Designing a minibinder against a lactose/cellobiose PTS IIB subunit

The surface this binder covers is made of loops and short stretches of helix, where exposed backbone and small polar side chains lie beside a hydrophobic patch. It belongs to the lactose/cellobiose-specific IIB subunit of a phosphotransferase system (PTS) from Bacillota. All structures and binding outcomes here come from a model, and none has been measured.

Target sequence: MSKKIKVLVACGSGIVTSTIVQEEIKRIAIENNIDIDIKKSTISEVESKQNEFDVIFTTSNYRNKLETPHLSVFGLVSGINKDKNIEDIIKILKQLSN

Starting binder, the first lead: SNLMRNRILRILRRIIRIIRKIIQRLNKRVDKLDEDSEEAERIQDIIADLERIFESLVEIYLRLKAQQ

Backbone model:
């Protein structure tokens, strides 16, 4: 029985862009047989909410330190290095699911 | 009007593309620098700001496009 990973998607203020990113991450998880529970927040809420989640994906580079593992998914927003971004997402989700 | 909206959408798309190119050039510059250097840190802060601007512009574009 695989562990269900609690995922936070943290975005600036974009509702449409964060929804697109959330759906992409769901698709990536399904394709890799990784069970996730995904929620959204703003960047400003991430420090206060981080302990509720196993991993945080930010839609732009987050340069402050967090205790919870975090990774930029700006490649999903922009297409810049998107394939590498997807590989990194898969890697961190697989690490956490074990 | 549809003509004005389509013109605004084209302008936004062009601005988004320009910012994307700037981010790509800055990423390449950072890749050539010592990651601990003050210059790399300063450029990474600029990149982060540009990424937030990029996300905001894409959001505006998508909302305006959805209004038909």
């Amino acid at each position: 029985m695989s562990k269900k990973i609690k995922v936070l998607v943290a975005c600036g203020s974009g509702i449409v862009t964060s929804t697109i990113v959330q759906e992409e991450i769901k698709r990536i998880a399904i394709e890799n047989n990784i069970d996730i529970d995904i929620k959204k927040s703003t960047i400003s809420e991430v420090e206060s909410k981080q302990n509720e989640f196993d991993v945080i994906f930010t839609t732009s580079n987050y340069r402050n330190k967090l205790e919870t593992p975090h990774l930029s998914v700006f490649g999903l927003v922009s297409g810049i290095n998107k394939d590498k971004n997807i590989e990194d997402i898969i890697k961190i989700l697989k690490q956490l699911s074990n | 009007s549809n003509l004005m909206r389509n013109r605004i959408l084209r302008i936004l798309r062009r601005i988004i593309r320009i910012i994307r190119k700037i981010i790509q050039r800055l990423n390449k510059r950072v890749d050539k620098l010592d990651e601990d250097s003050e210059e790399a840190e300063r450029i990474q802060d600029i990149i982060a700001d540009l990424e937030r601007i990029f996300e905001s512009l894409v959001e505006i574009y998508l909302r305006l496009k959805a209004q038909q």

The binder has 68 residues and meets the target with two helices. Every edit is to the binder, and each mutant is made from the current lead and compared with it.

What does Q24N+F54A do to the starting design?

Result: The mutant is a poorer predicted binder and is dropped. Binder Gln24, on the first helix, rests against target Ile80, while Phe54, on the second, covers target Phe74, Val77 and Ser78. Neither shorter replacement keeps a steady contact. The binder shifts, and its Arg20 leaves target Ser78 and Ile80 for Phe74. Lost hydrophobic contact is a likely cause.

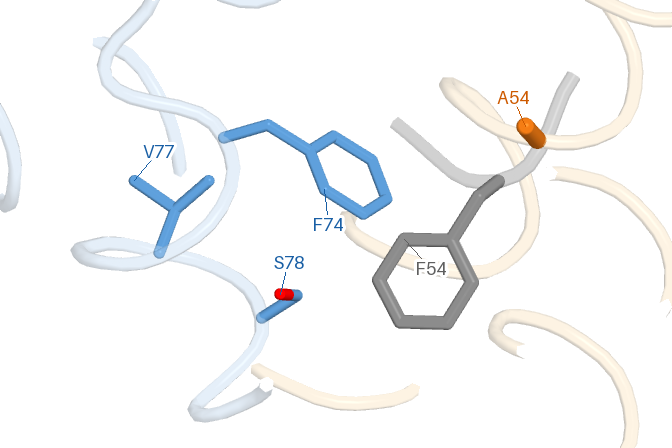
F54A beside target Phe74, Val77 and Ser78, with the old side chain gray, the new one orange and target residues blue. Only one of the repeated predictions is pictured each time, with dashes for its possible hydrogen bonds; a bond that most other predictions lack is treated as absent in the text.

How does D45F+E55R+E59H fare?

Result: Predicted affinity is far lower, and the model cannot place the binder with confidence. The edits remove acids from the second helix. In the lead, Asp45 forms a salt bridge with target Arg63, Glu55 hydrogen-bonds to target Thr59, and Glu59 bonds to the backbone of target Ile15, Val16 and Thr17. Any of these losses could matter.

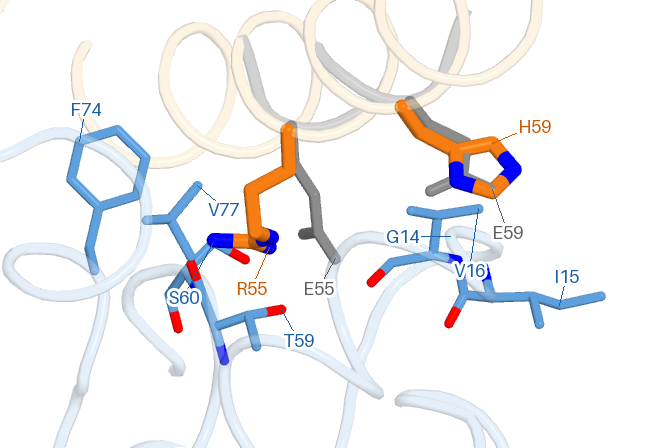
E59H and E55R laid onto the earlier pose, near target Gly14, Ile15, Val16 and Thr59.

What happens with R20Y+E59W?

Result: This mutant is predicted to bind much worse, and its position is uncertain. Binder Arg20 normally hydrogen-bonds to the backbone of target Ser78 and lies along Ile80, which tyrosine may not reproduce. Tryptophan at binder position 59 has no oxygen to accept hydrogen bonds from the target backbone.

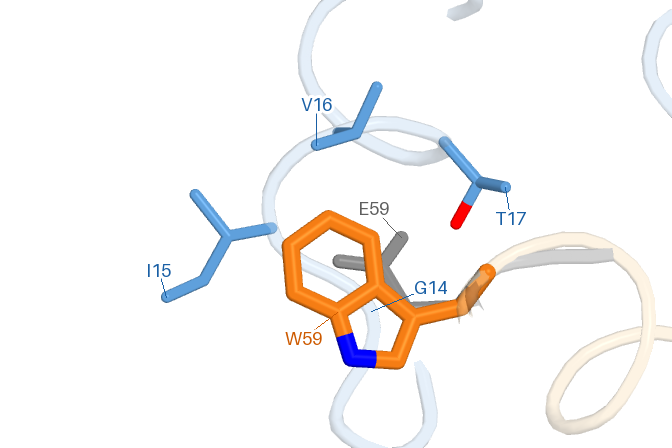
E59W laid onto the earlier pose, beside target Gly14, Ile15, Val16 and Thr17.

Where does I23F+D45Q leave the design?

Result: It is far inferior by the score, with no reliable binding arrangement. Binder Ile23 fits against target Phe74 and Ile80, where a rigid ring may be too bulky. Glutamine at binder position 45 also lacks the charge that pairs with target Arg63.

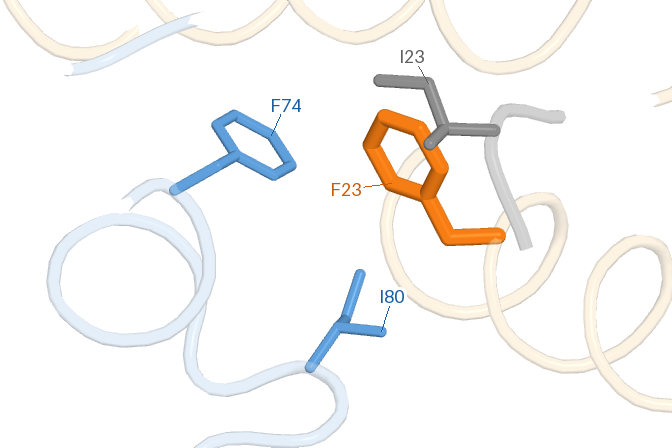
I23F next to target Phe74 and Ile80.

What comes of E51Q?

Result: Predicted affinity is higher, and the mutant becomes the current lead. Binder Glu51, on the second helix, touches target Ser60 and Phe74 and hydrogen-bonds to the backbone of Asn61. Gln51 keeps all of this and also rests against Asn61. The amide has the same reach, can donate as well as accept hydrogen bonds, and probably costs less to bury than a charge.

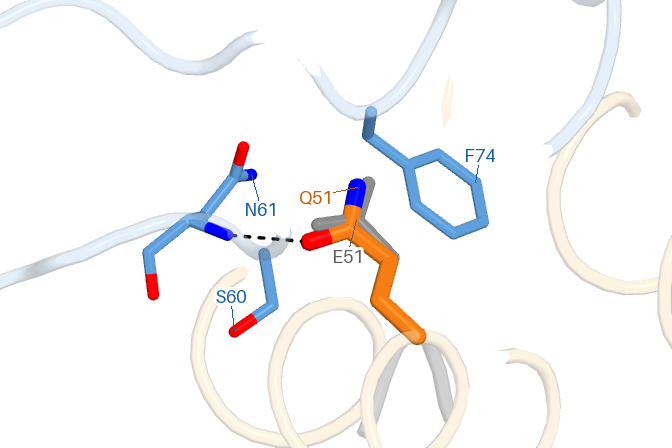
E51Q among target Ser60, Asn61 and Phe74.

How does Q44D+F54N compare?

Result: It is a much poorer predicted binder, and no dependable complex emerges. Binder Gln44 hydrogen-bonds to target Arg63, and aspartate might in principle suit that partner. However, the small, polar Asn54 is an unlikely substitute for a ring against target Phe74 and Val77. The two effects cannot be separated.

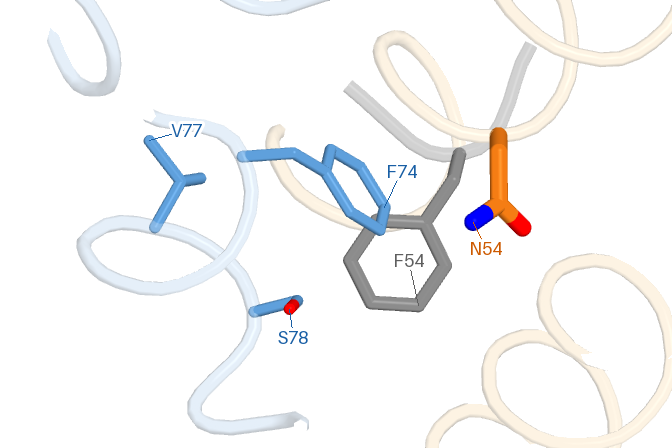
F54N facing target Phe74, Val77 and Ser78.

What is the effect of F54H+E59M?

Result: Predicted affinity falls sharply, and the placement is unreliable. Histidine offers the target's hydrophobic patch a smaller, more polar ring than binder Phe54. Methionine is roughly as long as binder Glu59 but is poorly equipped to replace its hydrogen bonds to target Ile15, Val16 and Thr17.

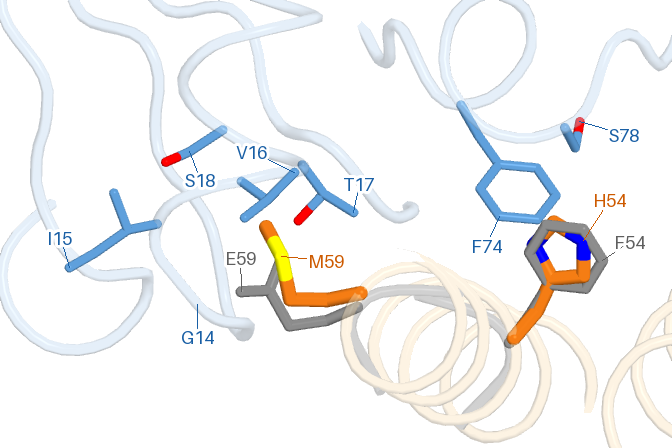
E59M and F54H laid onto the earlier pose, near target Ile15, Val16, Thr17, Phe74 and Ser78.

What follows from Q51N+E55I+V58A?

Result: By the score it is far inferior, and the model finds no convincing fit. In the current lead, Gln51 reaches target Asn61, Glu55 hydrogen-bonds to target Ser13 and Thr59, and Val58 leans on target Thr17. Shortening two side chains and making the other nonpolar may loosen the middle of the second helix from the target.

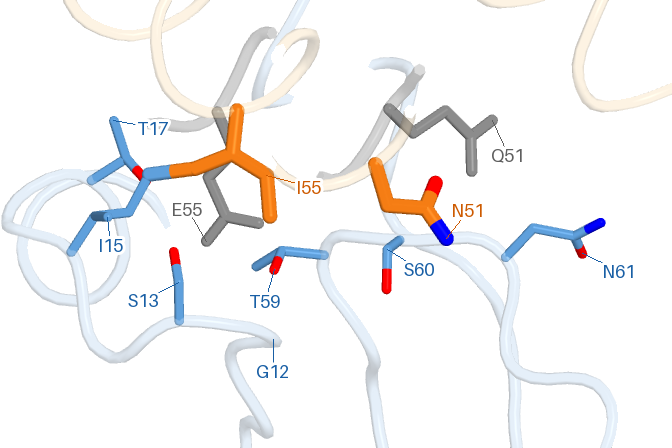
E55I and Q51N near target Ser13, Thr59, Ser60 and Asn61.

How does Q44A+E59D turn out?

Result: The mutant is predicted to bind better and takes over as the current lead. Binder Ala44 still touches target Arg63, though the glutamine's hydrogen bond is gone. Binder Asp59 keeps the bonds to the backbone of target Ile15, Val16 and Thr17, and now nestles against Thr17 in place of Val16. A shorter acid may hold the same site with less flexibility to lose, but either edit could supply the gain.

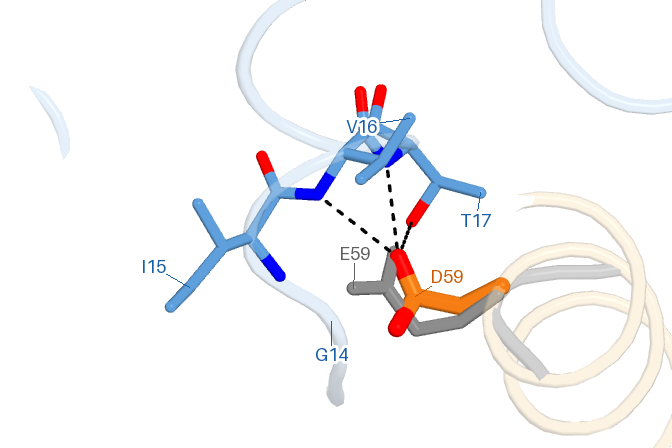
E59D beside target Gly14, Ile15, Val16 and Thr17.

What does R20G+E41D+F54Y bring?

Result: It is predicted to bind far worse, with no trustworthy pose. Glycine strips away the binder side chain that reaches target Ser78 and Ile80, and may weaken the first helix. Binder Tyr54 brings a hydroxyl to a largely nonpolar patch. Binder Glu41 only grazes target Arg63, so shortening it seems the lesser change.

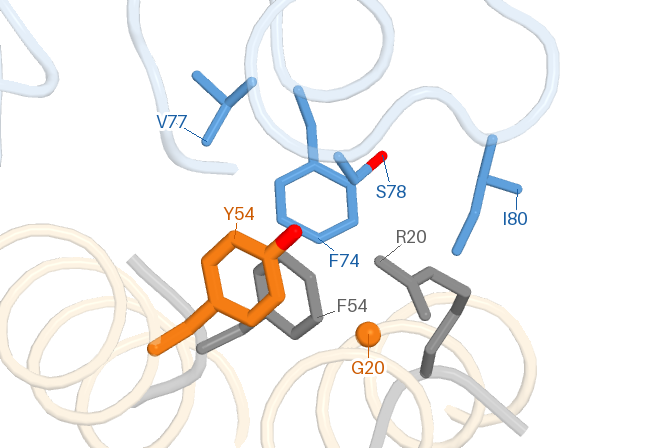
F54Y and R20G near target Phe74, Val77, Ser78 and Ile80.

What about D45E+E55L+D59L?

Result: Predicted affinity is much lower, and the binding mode is unresolved. Binder Glu45 retains the charge facing target Arg63. The leucines, however, cannot make the hydrogen bonds from binder Glu55 to target Thr59 or from binder Asp59 to the target backbone, which probably leaves polar groups unsatisfied.

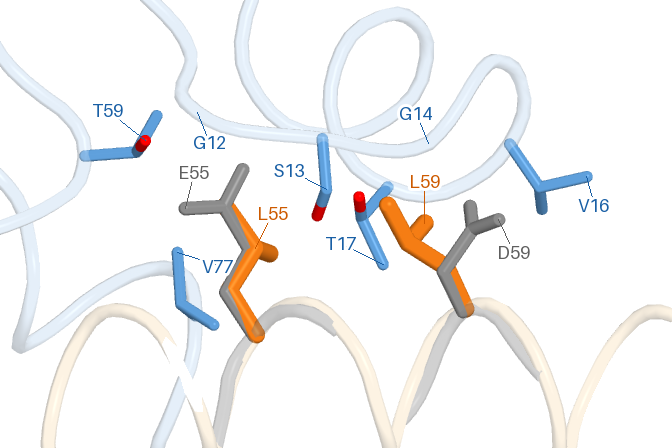
E55L and D59L laid onto the earlier pose, near target Gly14, Val16, Thr17 and Thr59.

Does Q24R change anything?

Result: Predicted affinity is about the same, so the current lead keeps Gln24. Arginine lies against target Ile80 just as glutamine does. The contact probably uses the nonpolar stem that both side chains share.

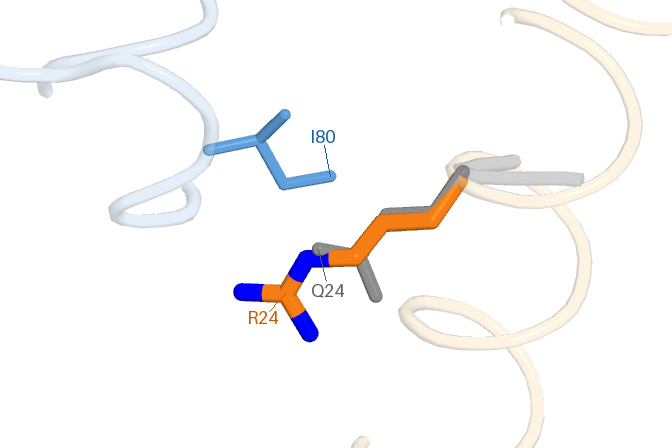
Q24R alongside target Ile80.

How does R20Q+A48L+E55D perform?

Result: The mutant is a far poorer predicted binder that the model cannot seat securely. Binder Gln20 and Asp55 are shorter than the residues they replace and may fall short of target Ser78 and Thr59, respectively. Leucine adds bulk where binder Ala48 meets target Arg63. No single edit can be blamed.

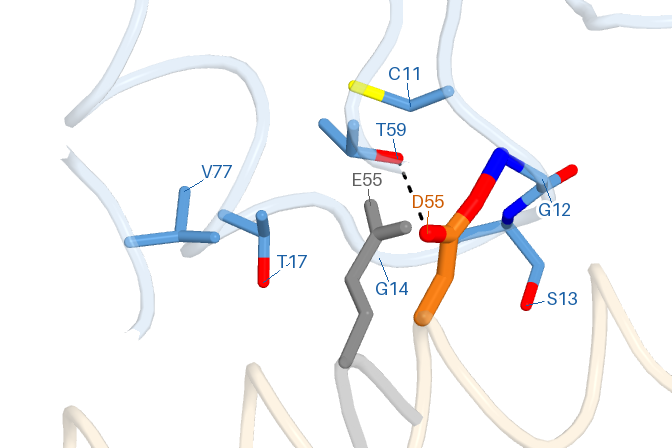
E55D near target Gly12, Ser13, Thr59 and Val77.

What happens with E41N+A48V+R52N?

Result: It is superior by the score and becomes the current lead. All three edits lie on the second helix. Asn41 hydrogen-bonds to target Arg63, which Glu41 only brushed. Val48 extends the alanine's contact with Arg63 to target Asn61. Asn52 hydrogen-bonds to target Ser60, which Arg52 hardly reached, and binder Gln51 gains a further bond to Asn61. Compact side chains seem to fit this polar loop, though the credit is shared.

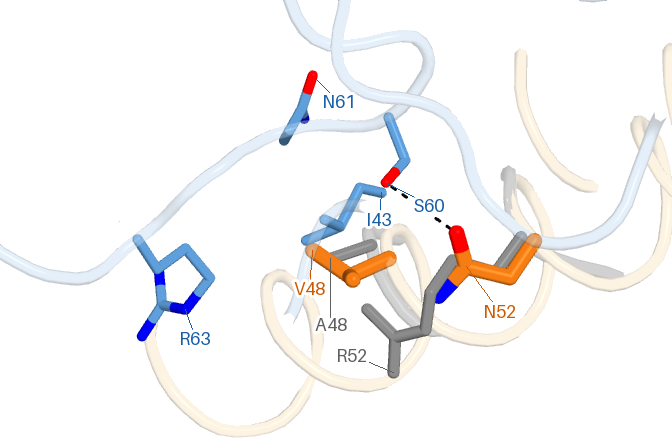
A48V and R52N near target Ser60, Asn61 and Arg63.

Where does R20H+A44E+Q51M land?

Result: Predicted binding is much worse, and the pose is in doubt. Binder Met51 lacks the amide that bonds to target Asn61, and His20 has less reach toward target Ser78 than arginine. If binder Glu44 gains anything from the nearby target Arg63, it is not enough.

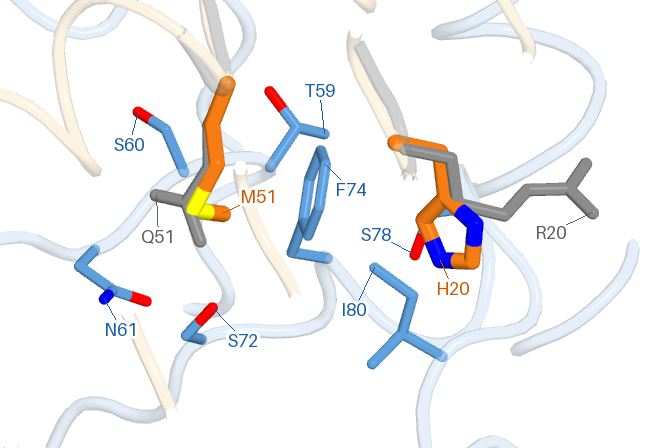
Q51M and R20H laid onto the earlier pose, near target Ser60, Asn61, Phe74, Ser78 and Ile80.

What does R20L+N27P+A44Q do?

Result: This one is far inferior by the score. Binder Leu20 touches target Phe74 and Ile80 but loses the bond to Ser78, while Gln44 restores a hydrogen bond to target Arg63. Binder Pro27 gives up the asparagine's faint contact with target Ile80, and binder Ile23 loses Ile80 too. Proline may distort the first helix, adding to the cost of the missing bond.

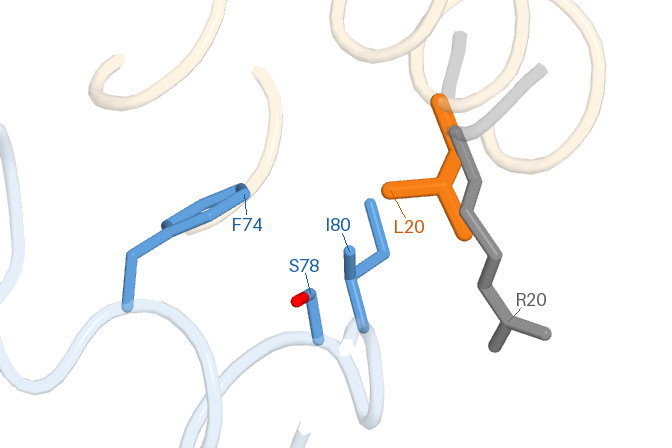
R20L beside target Phe74, Ser78 and Ile80.

How does R20E+N52Y+F54H fare?

Result: Predicted affinity is far lower, so the lead stands. Binder Glu20 still touches target Ile80 but loses the bond to Ser78. Binder Tyr52 trades its predecessor's hydrogen bond to target Ser60 for contact with Ile43 and Ser60. Binder His54 keeps the phenylalanine's neighbors, and Glu55 gains bonds to the backbone of target Ser13 and Gly14. Lost hydrogen bonds and a more polar ring may contribute, but the contacts do not fully explain so large a drop.

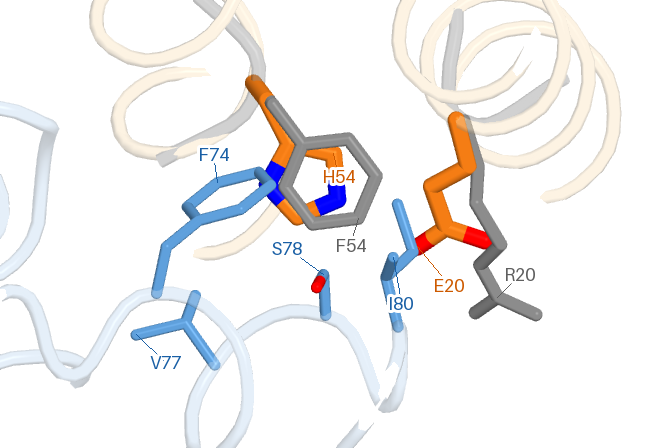
F54H and R20E near target Phe74, Val77, Ser78 and Ile80.

The best design overall carries E41N+Q44A+A48V+E51Q+R52N+E59D. It is predicted to bind far better than the start, and its interface is modelled with confidence.

Final sequence: SNLMRNRILRILRRIIRIIRKIIQRLNKRVDKLDEDSEEANRIADIIVDLQNIFESLVDIYLRLKAQQ

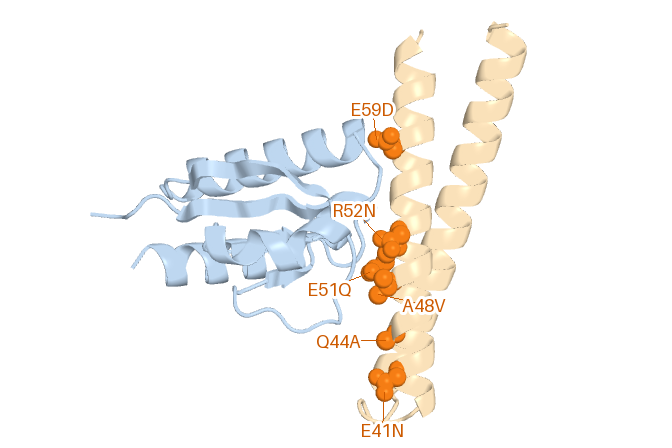
The final complex, with the target pale blue, the binder pale orange and side chains that differ from the start as orange spheres.

What does this target want from a binder?

The predictions favor an acid at binder position 59, aspartate in the best design, to accept hydrogen bonds from the backbone of target Ile15, Val16 and Thr17. Binder Glu55 bonds nearby to target Gly12 and Thr59, while Val58 and Leu62 cover target Thr17 and Val16.

At the patch formed by target Phe74, Val77, Ser78 and Ile80, they favor nonpolar Phe54 and Ile23 on the binder, with Arg20 reaching the Ser78 backbone. Binder position 24 accepts glutamine or arginine.

Along target Ser60, Asn61 and Arg63, they favor neutral amides at binder positions 41, 51 and 52, small nonpolar residues at 44 and 48, and Asp45 for the salt bridge.

The changes to avoid are replacing binder Arg20, Phe54 or Glu55, removing the acid at 59, and putting proline in a contacting helix. Every mutant with such a change is predicted to bind worse, although each carries other edits too, so these cautions rest on a recurring pattern rather than on isolated tests.